User: The target is a bacterial CoA-binding domain-containing protein, with this sequence: MLIKGKSKEDKKEKVIISFIQKLGIVCLRSLEEYIKKSKIVKCYIIIPHPPHPNVINYAKNIGIVEMVFSSDFKKKIEEIKKIHSDSIIEIIDLEDFGEKNFMRDAV

The starting binder is a nanobody, with this sequence: EVQLVESGGGLVQPGGSLTLSCAASGFTVSSNDMAWYRQAPGKKRELVAFIGLRGKTRYMDSVKGRFTISRDNAKNSVYLQMNSLRAEDTAVYYCAADLDDTGTVSWGQGTLVTVSS

The predicted pose of the binder on its target:
């Protein structure tokens, strides 16, 4: 067995399920940069209400981002998880995004 | 009218410290996401530090443990405490406000930080 060989488990598609109460451009830019560093095929942003049209347009231009409107984040996260049951799922609070979640890979 | 005025930039030796300030008017810093960006010559403007509505903070990897973003709602101001400064931290630093009402980012004019021996 090759010690330096690639892992076959890395073939699974990765999906982000994110949520935030109010979505702005800075959080979207940060999410876009994270997506570029990772092998993400789809990203959901769950928000209670549509943001300003400029924010919607920015999200559309990222390409793999889909906004989902719901005030019940937990219920919507579970619904999306069922759609992507064969995927690696990362759940992100966009306001808290990056600092601790990126550095923690264990309980 | 929305305005962001940075101050506190200057020349500092490696290992030194500097505090940048950003005074906001025309909106409240407590109601909007706030950030510091920087731009070095020949490079794209990059996010340095972020503070969200709930007070959660985020930093680019190279400044973690050295820089601290904070907010003073009474003074309607945002700060960047920069410690253990390095030559690669040399840049123009910009305060940024993510304005919910317009769906745009408002920028200050920038303050130059030079880290040189």
């Amino acid at each position: 067995m090759l010690i330096k060989g690639k892992s076959k488990e890395d073939k699974k598609e990765k999906v982000i399920i994110s949520f935030i109460q109010k979505l702005g451009i800075v959080c979207l830019r940060s999410l876009e940069e994270y997506i570029k560093k990772s092998k993400i095929v789809k990203c959901y942003i769950i928000i209670p209400h549509p943001p300003h049209p400029n924010v919607i347009n920015y999200a559309k231009n990222i390409g793999i981002v889909e906004m989902v409107f719901s005030s019940d984040f937990k219920k919507k996260i579970e619904e999306i998880k069922k759609i992507h049951s064969d995927s690696i799922i990362e759940i992100i609070d966009l306001e808290d995004f990056g600092e601790k979640n990126f550095m923690r890979d264990a309980v | 009218e929305v305005q962001l005025v940075e101050s506190g930039g200057g020349l500092v030796q490696p290992g030194g410290s500097l505090t940048l300030s950003c005074a906001a008017s025309g909106f409240t810093v407590s109601s909007n996401d706030m950030a510091w960006y920087r731009q070095a010559p020949g490079k794209k403007r990059e996010l340095v530090a972020f503070i969200g509505l709930r007070g959660k903070t985020r930093y680019m990897d190279s400044v973690k443990g050295r820089f601290t973003i904070s907010r003073d709602n009474a003074k309607n101001s945002v700060y960047l405490q920069m410690n253990s400064l390095r030559a690669e931290d040399t840049a123009v630093y910009y305060c940024a406000a993510d304005l919910d009402d317009t769906g745009t980012v408002s920028w200050g004019q920038g303050t130059l930080v030079t880290v040189s021996s």

Where do they meet?

Expert: The site includes the target's loop from Gln21 to Gly24, the helix starting at Ile25, a patch around His52 and Asn54, and an acidic loop from Glu95 to Gly98. The nanobody's CDR2 faces the acidic loop, while CDR3 lies against the start of the helix and the His52 patch. Numbering is sequential along each chain, rather than by an antibody scheme. All structures and binding effects here are computed, not measured.

User: What happens with Arg58Val and Asp98Ile in the binder?

Expert: This variant is predicted to bind far worse. In the starting design, Arg58 lies against target Phe97 and Gly98 and hydrogen-bonds to the Phe97 backbone. Binder Asp98 sits against target Gly24, Ile25 and Val26, hydrogen-bonding to the backbone of the last two. Neither hydrophobic replacement can make those bonds, a plausible cause, though the variant has no reliable pose to inspect. The start remains the baseline.

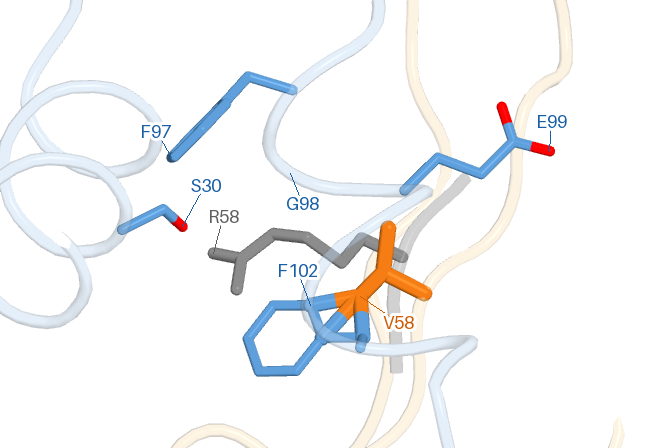
Arg58Val near target Phe97 and Gly98, with the old side chain gray, the new one orange and target residues blue. Only one of the repeated predictions is pictured each time, with dashes for its possible hydrogen bonds; only those that persist from model to model count as bonds in the text.

User: What about Val105Ile?

Expert: It is predicted to improve binding. In CDR3, Val105 contacts only target Ile25, whereas isoleucine also reaches Val26 and Arg29. The extra methyl group probably covers more of the helix, outweighing lost packing between binder Arg54 and target Glu95. Ile105 joins the baseline.

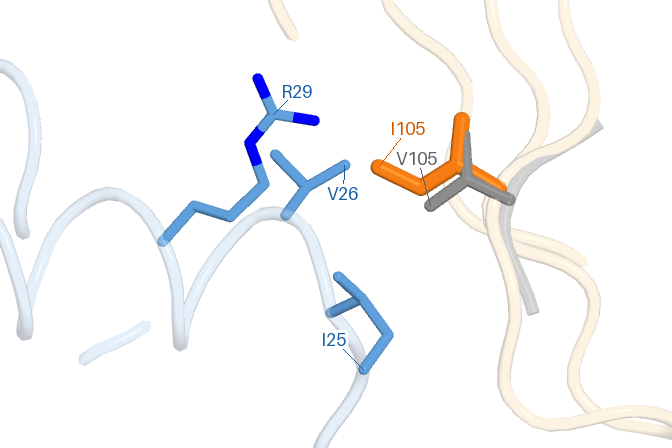
Val105Ile beside target Ile25, Val26 and Arg29.

User: And Leu53Tyr with Tyr59Leu?

Expert: The pair is predicted to stabilize the complex. In CDR2, Leu53 only grazes target Lys22 and Glu95, while tyrosine rests against Lys22. Binder position 59 gives up a marginal contact with target Glu99, and binder Lys56 loses a salt bridge to target Asp96. An aromatic ring against lysine's long side chain could explain the gain, but the mutations are not separated. Both are carried forward.

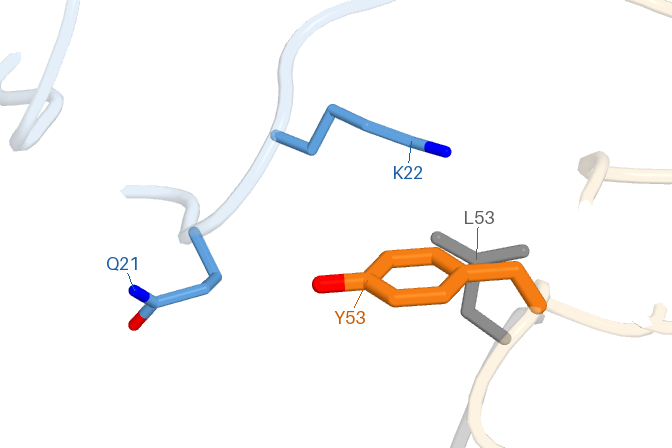
Leu53Tyr next to target Gln21 and Lys22.

User: How does Tyr53Leu with Gly103Asn fare?

Expert: It is expected to reduce affinity sharply. In the baseline, Tyr53 contacts target Lys22, and Gly103 in CDR3 skims target Ile25, His52, Asn54 and Val55. The variant cannot be placed with confidence. Since earlier designs dock with Leu53, crowding at position 103 is the likelier problem. Neither mutation is kept.

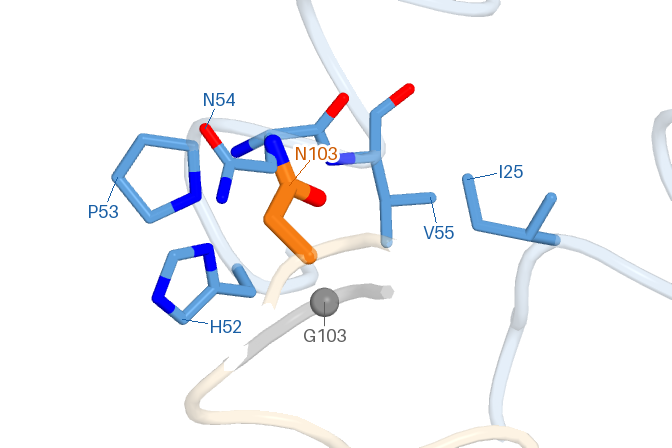
Gly103Asn laid onto the baseline pose, near target Ile25, His52, Asn54 and Val55.

User: What do Arg54Lys and Asp100Thr do?

Expert: They are predicted to impair binding severely, so the baseline stands. Lys54 touches target Glu95 but lacks arginine's salt bridge to it and its contact with target Gln21. Thr100 meets target Lys22, as aspartate does. Elsewhere, binder Phe50, Lys56 and Arg58 lose interactions with target Cys27, Asp93 and Phe97, respectively. This suggests a wider loosening of CDR2, which cannot be assigned to either mutation alone.

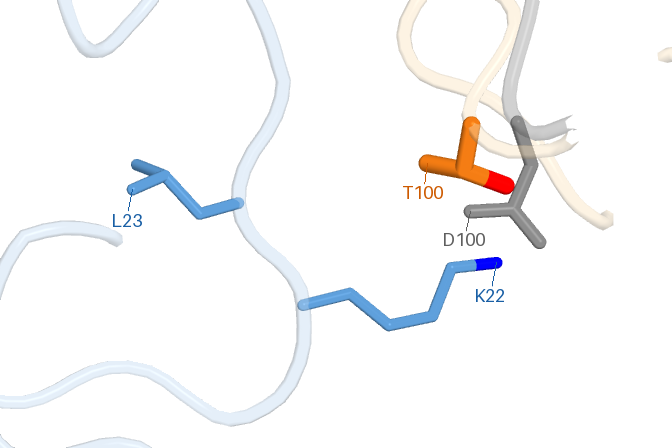
Asp100Thr beside target Lys22 and Leu23.

User: What about Asp98Gly alone?

Expert: It is predicted to destabilize the complex greatly. Glycine hardly reaches target Ile25 and Val26 and loses aspartate's hydrogen bonds to their backbone. The first turn of a helix exposes NH groups, and the carboxylate probably caps them. A contact gained between binder Ile105 and target Arg29 does not compensate, and Asp98 stays.

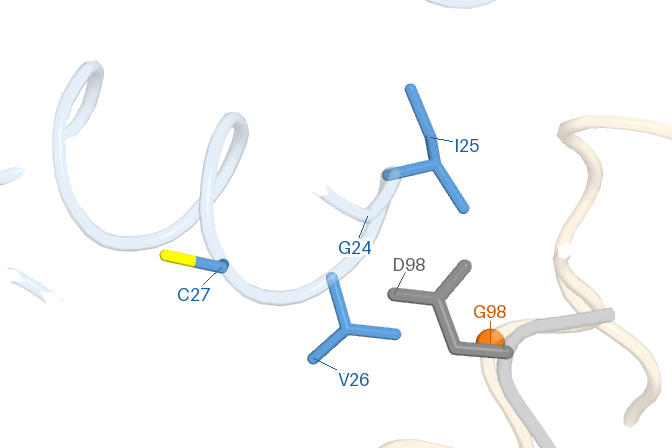
Asp98Gly at target Gly24, Ile25, Val26 and Cys27.

User: And Arg58Tyr together with Gly103Leu?

Expert: This variant is predicted to bind much worse and is set aside. No dependable pose emerges, so the explanation rests on the baseline. Tyrosine may fail to reproduce Arg58's hydrogen bond to the target Phe97 backbone, and leucine may not fit where Gly103 approaches target His52. Either or both could be responsible.

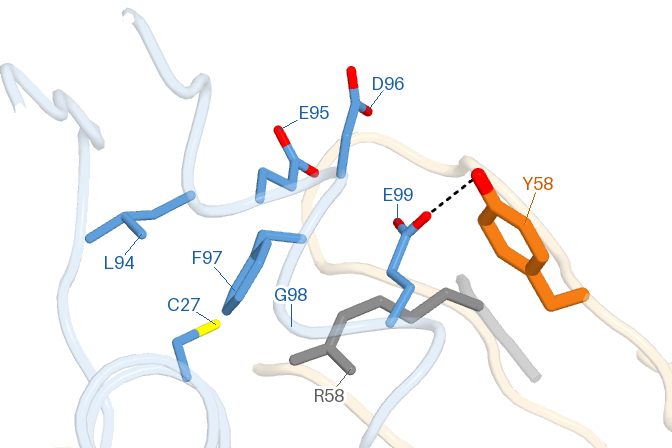
Arg58Tyr by target Cys27 and the stretch from Leu94 to Glu99.

User: What does Lys56Arg change?

Expert: Predicted binding is essentially unchanged. Lys56 forms a salt bridge with target Asp93 and lies against Glu95 and Asp96. Arginine bridges to both aspartates and still touches Glu95, which binder Phe50 now also contacts. Either positive side chain seems to serve beside this acidic loop, and the baseline keeps lysine.

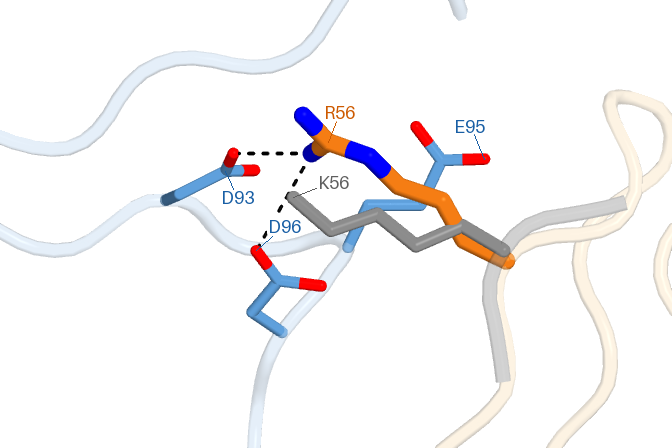
Lys56Arg among target Asp93, Glu95 and Asp96.

User: How about Gly52Ser and Asp100Tyr?

Expert: Together they are expected to enhance affinity. Gly52 scarcely meets target Glu95, whereas serine sits against it and forms a hydrogen bond. Tyr100 keeps the contact with target Lys22 and extends to Leu23, while binder Lys56 regains its salt bridge to target Asp96. The new hydrogen bond and the broader aromatic surface may both contribute. This variant becomes the baseline.

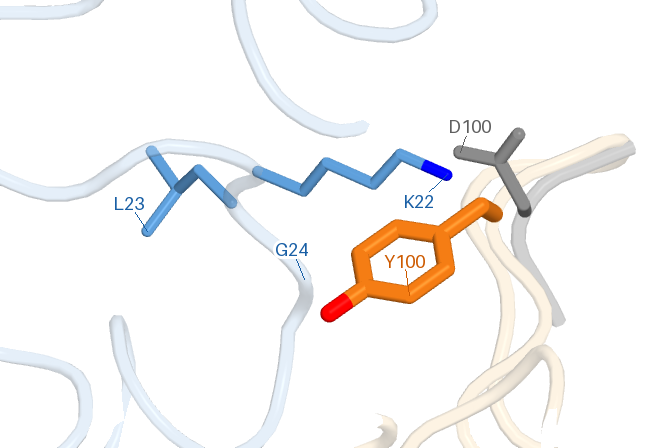
Asp100Tyr alongside target Lys22, Leu23 and Gly24.

User: What happens with Asp98Lys?

Expert: It is predicted to impair binding drastically and is not kept. The variant has no trustworthy pose. Lysine is longer, positive and unable to accept hydrogen bonds from the backbone of target Ile25 and Val26, so the result fits the proposed capping role of aspartate.

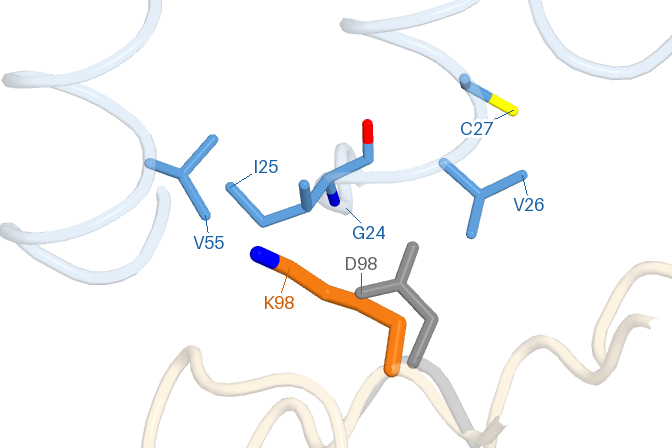
Asp98Lys laid onto the baseline pose, near target Gly24 to Cys27 and Val55.

User: And Lys56Tyr with Gly103Asn?

Expert: The combination is predicted to destabilize the complex strongly. Tyr56 still lies against target Glu95 and Asp96 but loses lysine's salt bridge to Asp96. Asn103 presses against target His52, while neighboring binder Thr102 loses its backbone hydrogen bonds to target His52 and Asn54. Binder Tyr37 also parts from target Val26. A side chain at 103 may displace CDR3, though the lost charge could matter too. The baseline is unchanged.

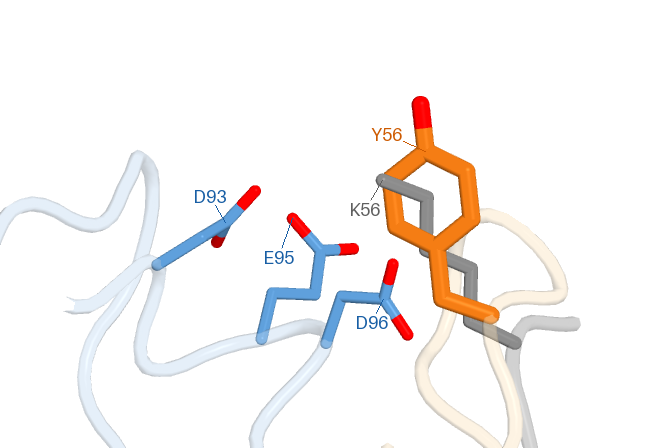
Lys56Tyr facing target Asp93, Glu95 and Asp96.

User: What does Gly103Leu do by itself?

Expert: It is predicted to bind far worse, and no convincing docked arrangement appears. Here the effect belongs to position 103 alone. Glycine probably suits the narrow space by target His52, Asn54 and Val55, or permits a loop shape that larger residues resist. Gly103 is retained.

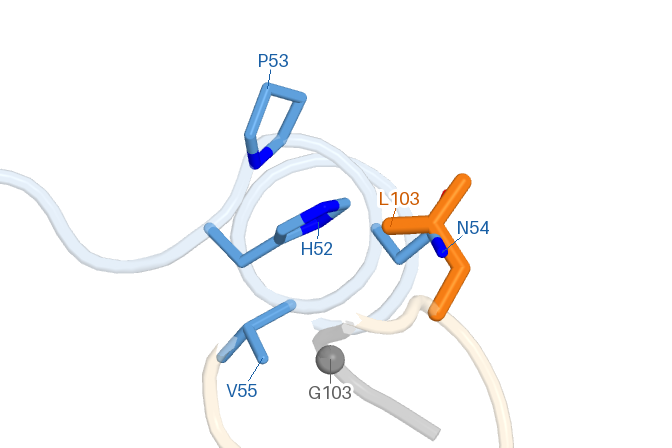
Gly103Leu laid onto the baseline pose, beside target His52 to Val55.

User: What about Asp98Tyr?

Expert: This mutation is expected to reduce affinity greatly and is dropped. Its pose is too uncertain to describe. A bulky ring presumably cannot replace the compact carboxylate at the backbone of target Ile25 and Val26. With glycine and lysine also faring poorly, the position appears to need aspartate's particular size and chemistry.

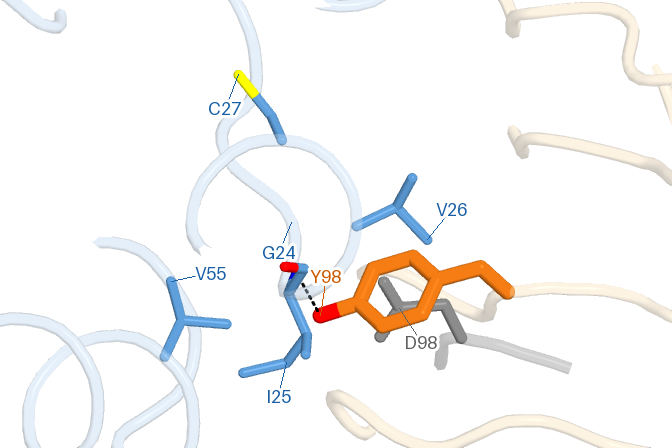
Asp98Tyr near target Gly24 to Cys27 and Val55.

User: How do Tyr53Val and Arg54Gly fare?

Expert: They are predicted to impair binding. Val53 does not hold tyrosine's contact with target Lys22, and Gly54 replaces the salt bridge to target Glu95 with a backbone hydrogen bond. Binder Tyr100 gains target Gly24, while binder Tyr37 loses target Val26. Shortening both CDR2 side chains probably costs more than the new contacts return, and neither mutation is adopted.

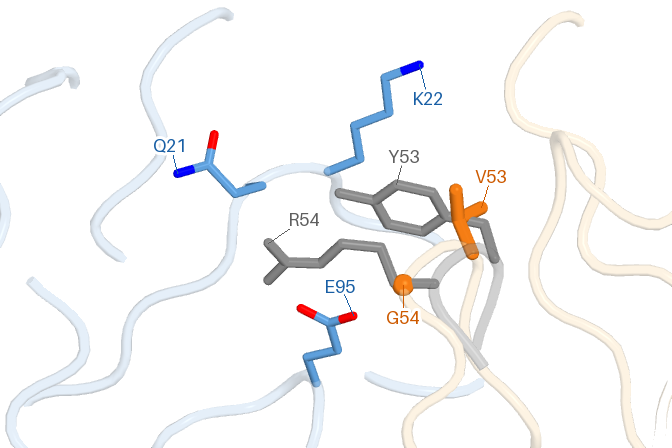
Arg54Gly and Tyr53Val with target Gln21, Lys22 and Glu95.

User: And Asp33Ile with Thr102Leu?

Expert: The variant is predicted to bind much worse, leaving the baseline in place. In CDR1, Asp33 only brushes target Cys27, whereas Ile33 contacts target Val26, which binder framework residues Tyr37 and Leu47 no longer reach. Leu102 preserves the backbone hydrogen bonds to target His52 and Asn54, and binder Tyr53 gains one to the target Lys22 backbone. Disturbed packing around Val26 may be the cost, although neither mutation is isolated.

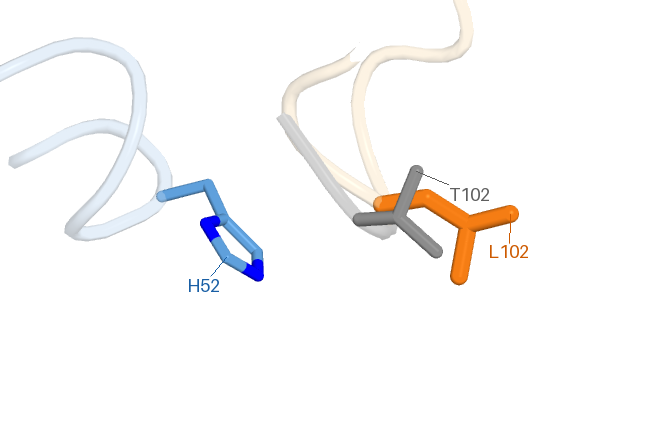
Thr102Leu next to target His52.

User: What about Asp33Met with Tyr53Leu?

Expert: These are predicted to destabilize the complex severely and are not carried forward. Met33 reaches target Val26 and Cys27, but binder Tyr37, Leu47 and Phe50 all lose Val26. Leu53 keeps only faint contact with target Lys22 and Glu95. Binder Arg54 gains a backbone hydrogen bond to target Glu95, and binder Tyr100 reaches target Gly24. A larger hydrophobic residue at 33 again coincides with lost framework packing, suggesting that it competes for Val26.

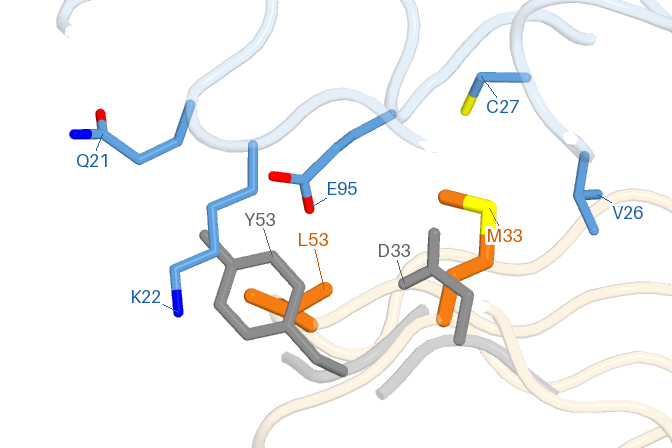
Asp33Met and Tyr53Leu with target Lys22, Val26, Cys27 and Glu95.

User: What does Ser52Arg do?

Expert: Expected affinity stays about the same. Arginine exchanges serine's hydrogen bond to target Glu95 for a salt bridge, touches target Ile20 and Cys27, and hydrogen-bonds to the target Lys22 backbone. However, binder Arg54 loses its own bridge to Glu95, and binder Tyr37 loses target Val26. The gains and losses appear to cancel, so Ser52 remains.

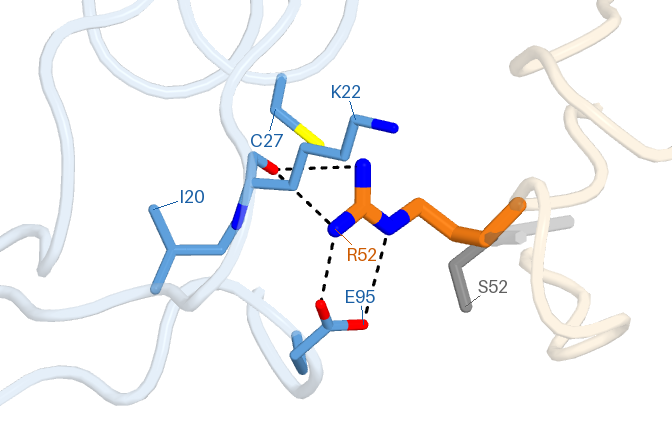
Ser52Arg among target Ile20, Lys22, Cys27 and Glu95.

User: And Asp101Ser?

Expert: It is predicted to impair binding greatly, so Asp101 stays. This CDR3 aspartate makes little contact with target His52, while serine rests against it, and binder Tyr100 gains target Gly24. These contacts do not explain the loss.

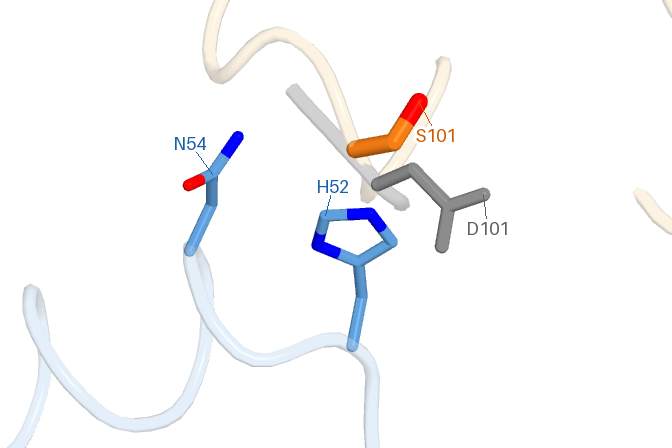
Asp101Ser near target His52 and Asn54, with the baseline binder laid onto the variant's pose.

User: Which design is best overall?

Expert: The one carrying Gly52Ser, Leu53Tyr, Tyr59Leu, Asp100Tyr and Val105Ile is predicted to bind far better than the start, with a confidently modelled interface. Its sequence is: EVQLVESGGGLVQPGGSLTLSCAASGFTVSSNDMAWYRQAPGKKRELVAFISYRGKTRLMDSVKGRFTISRDNAKNSVYLQMNSLRAEDTAVYYCAADLYDTGTISWGQGTLVTVSS

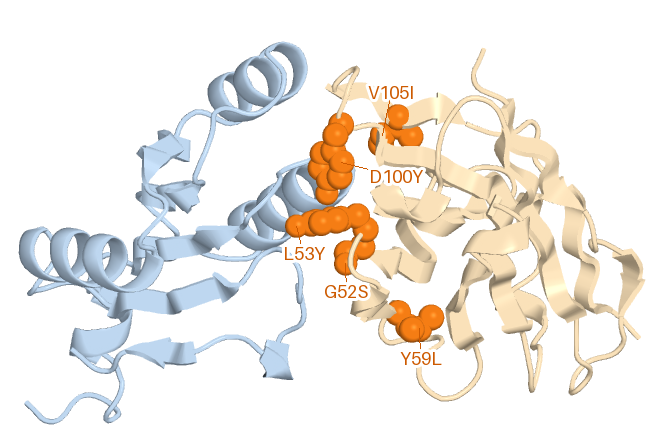
The final complex, with the target pale blue, the binder pale orange and side chains that differ from the start as orange spheres.

User: What does this target want from a binder?

Expert: At the target helix, the predictions favor binder Asp98 hydrogen-bonding to the backbone of Ile25 and Val26, with hydrophobic cover from binder Tyr37, Leu47, Phe50 and Ile105. At the target's His52 patch, they favor binder Gly103 and backbone hydrogen bonds from position 102.

The target's acidic loop appears to suit hydrogen-bond donors and positive charges, supplied by binder Ser52, Arg54, Lys56 and Arg58, with arginine about as good at 52 or 56. Tyrosines at binder positions 53 and 100 cover target Lys22, though each enters alongside another mutation.

The predictions argue against replacing binder Asp98, adding bulk at 103 or changing Asp101 to serine. On the less direct evidence of paired mutations, they also disfavor large hydrophobic residues at 33 and removing positive charges from CDR2.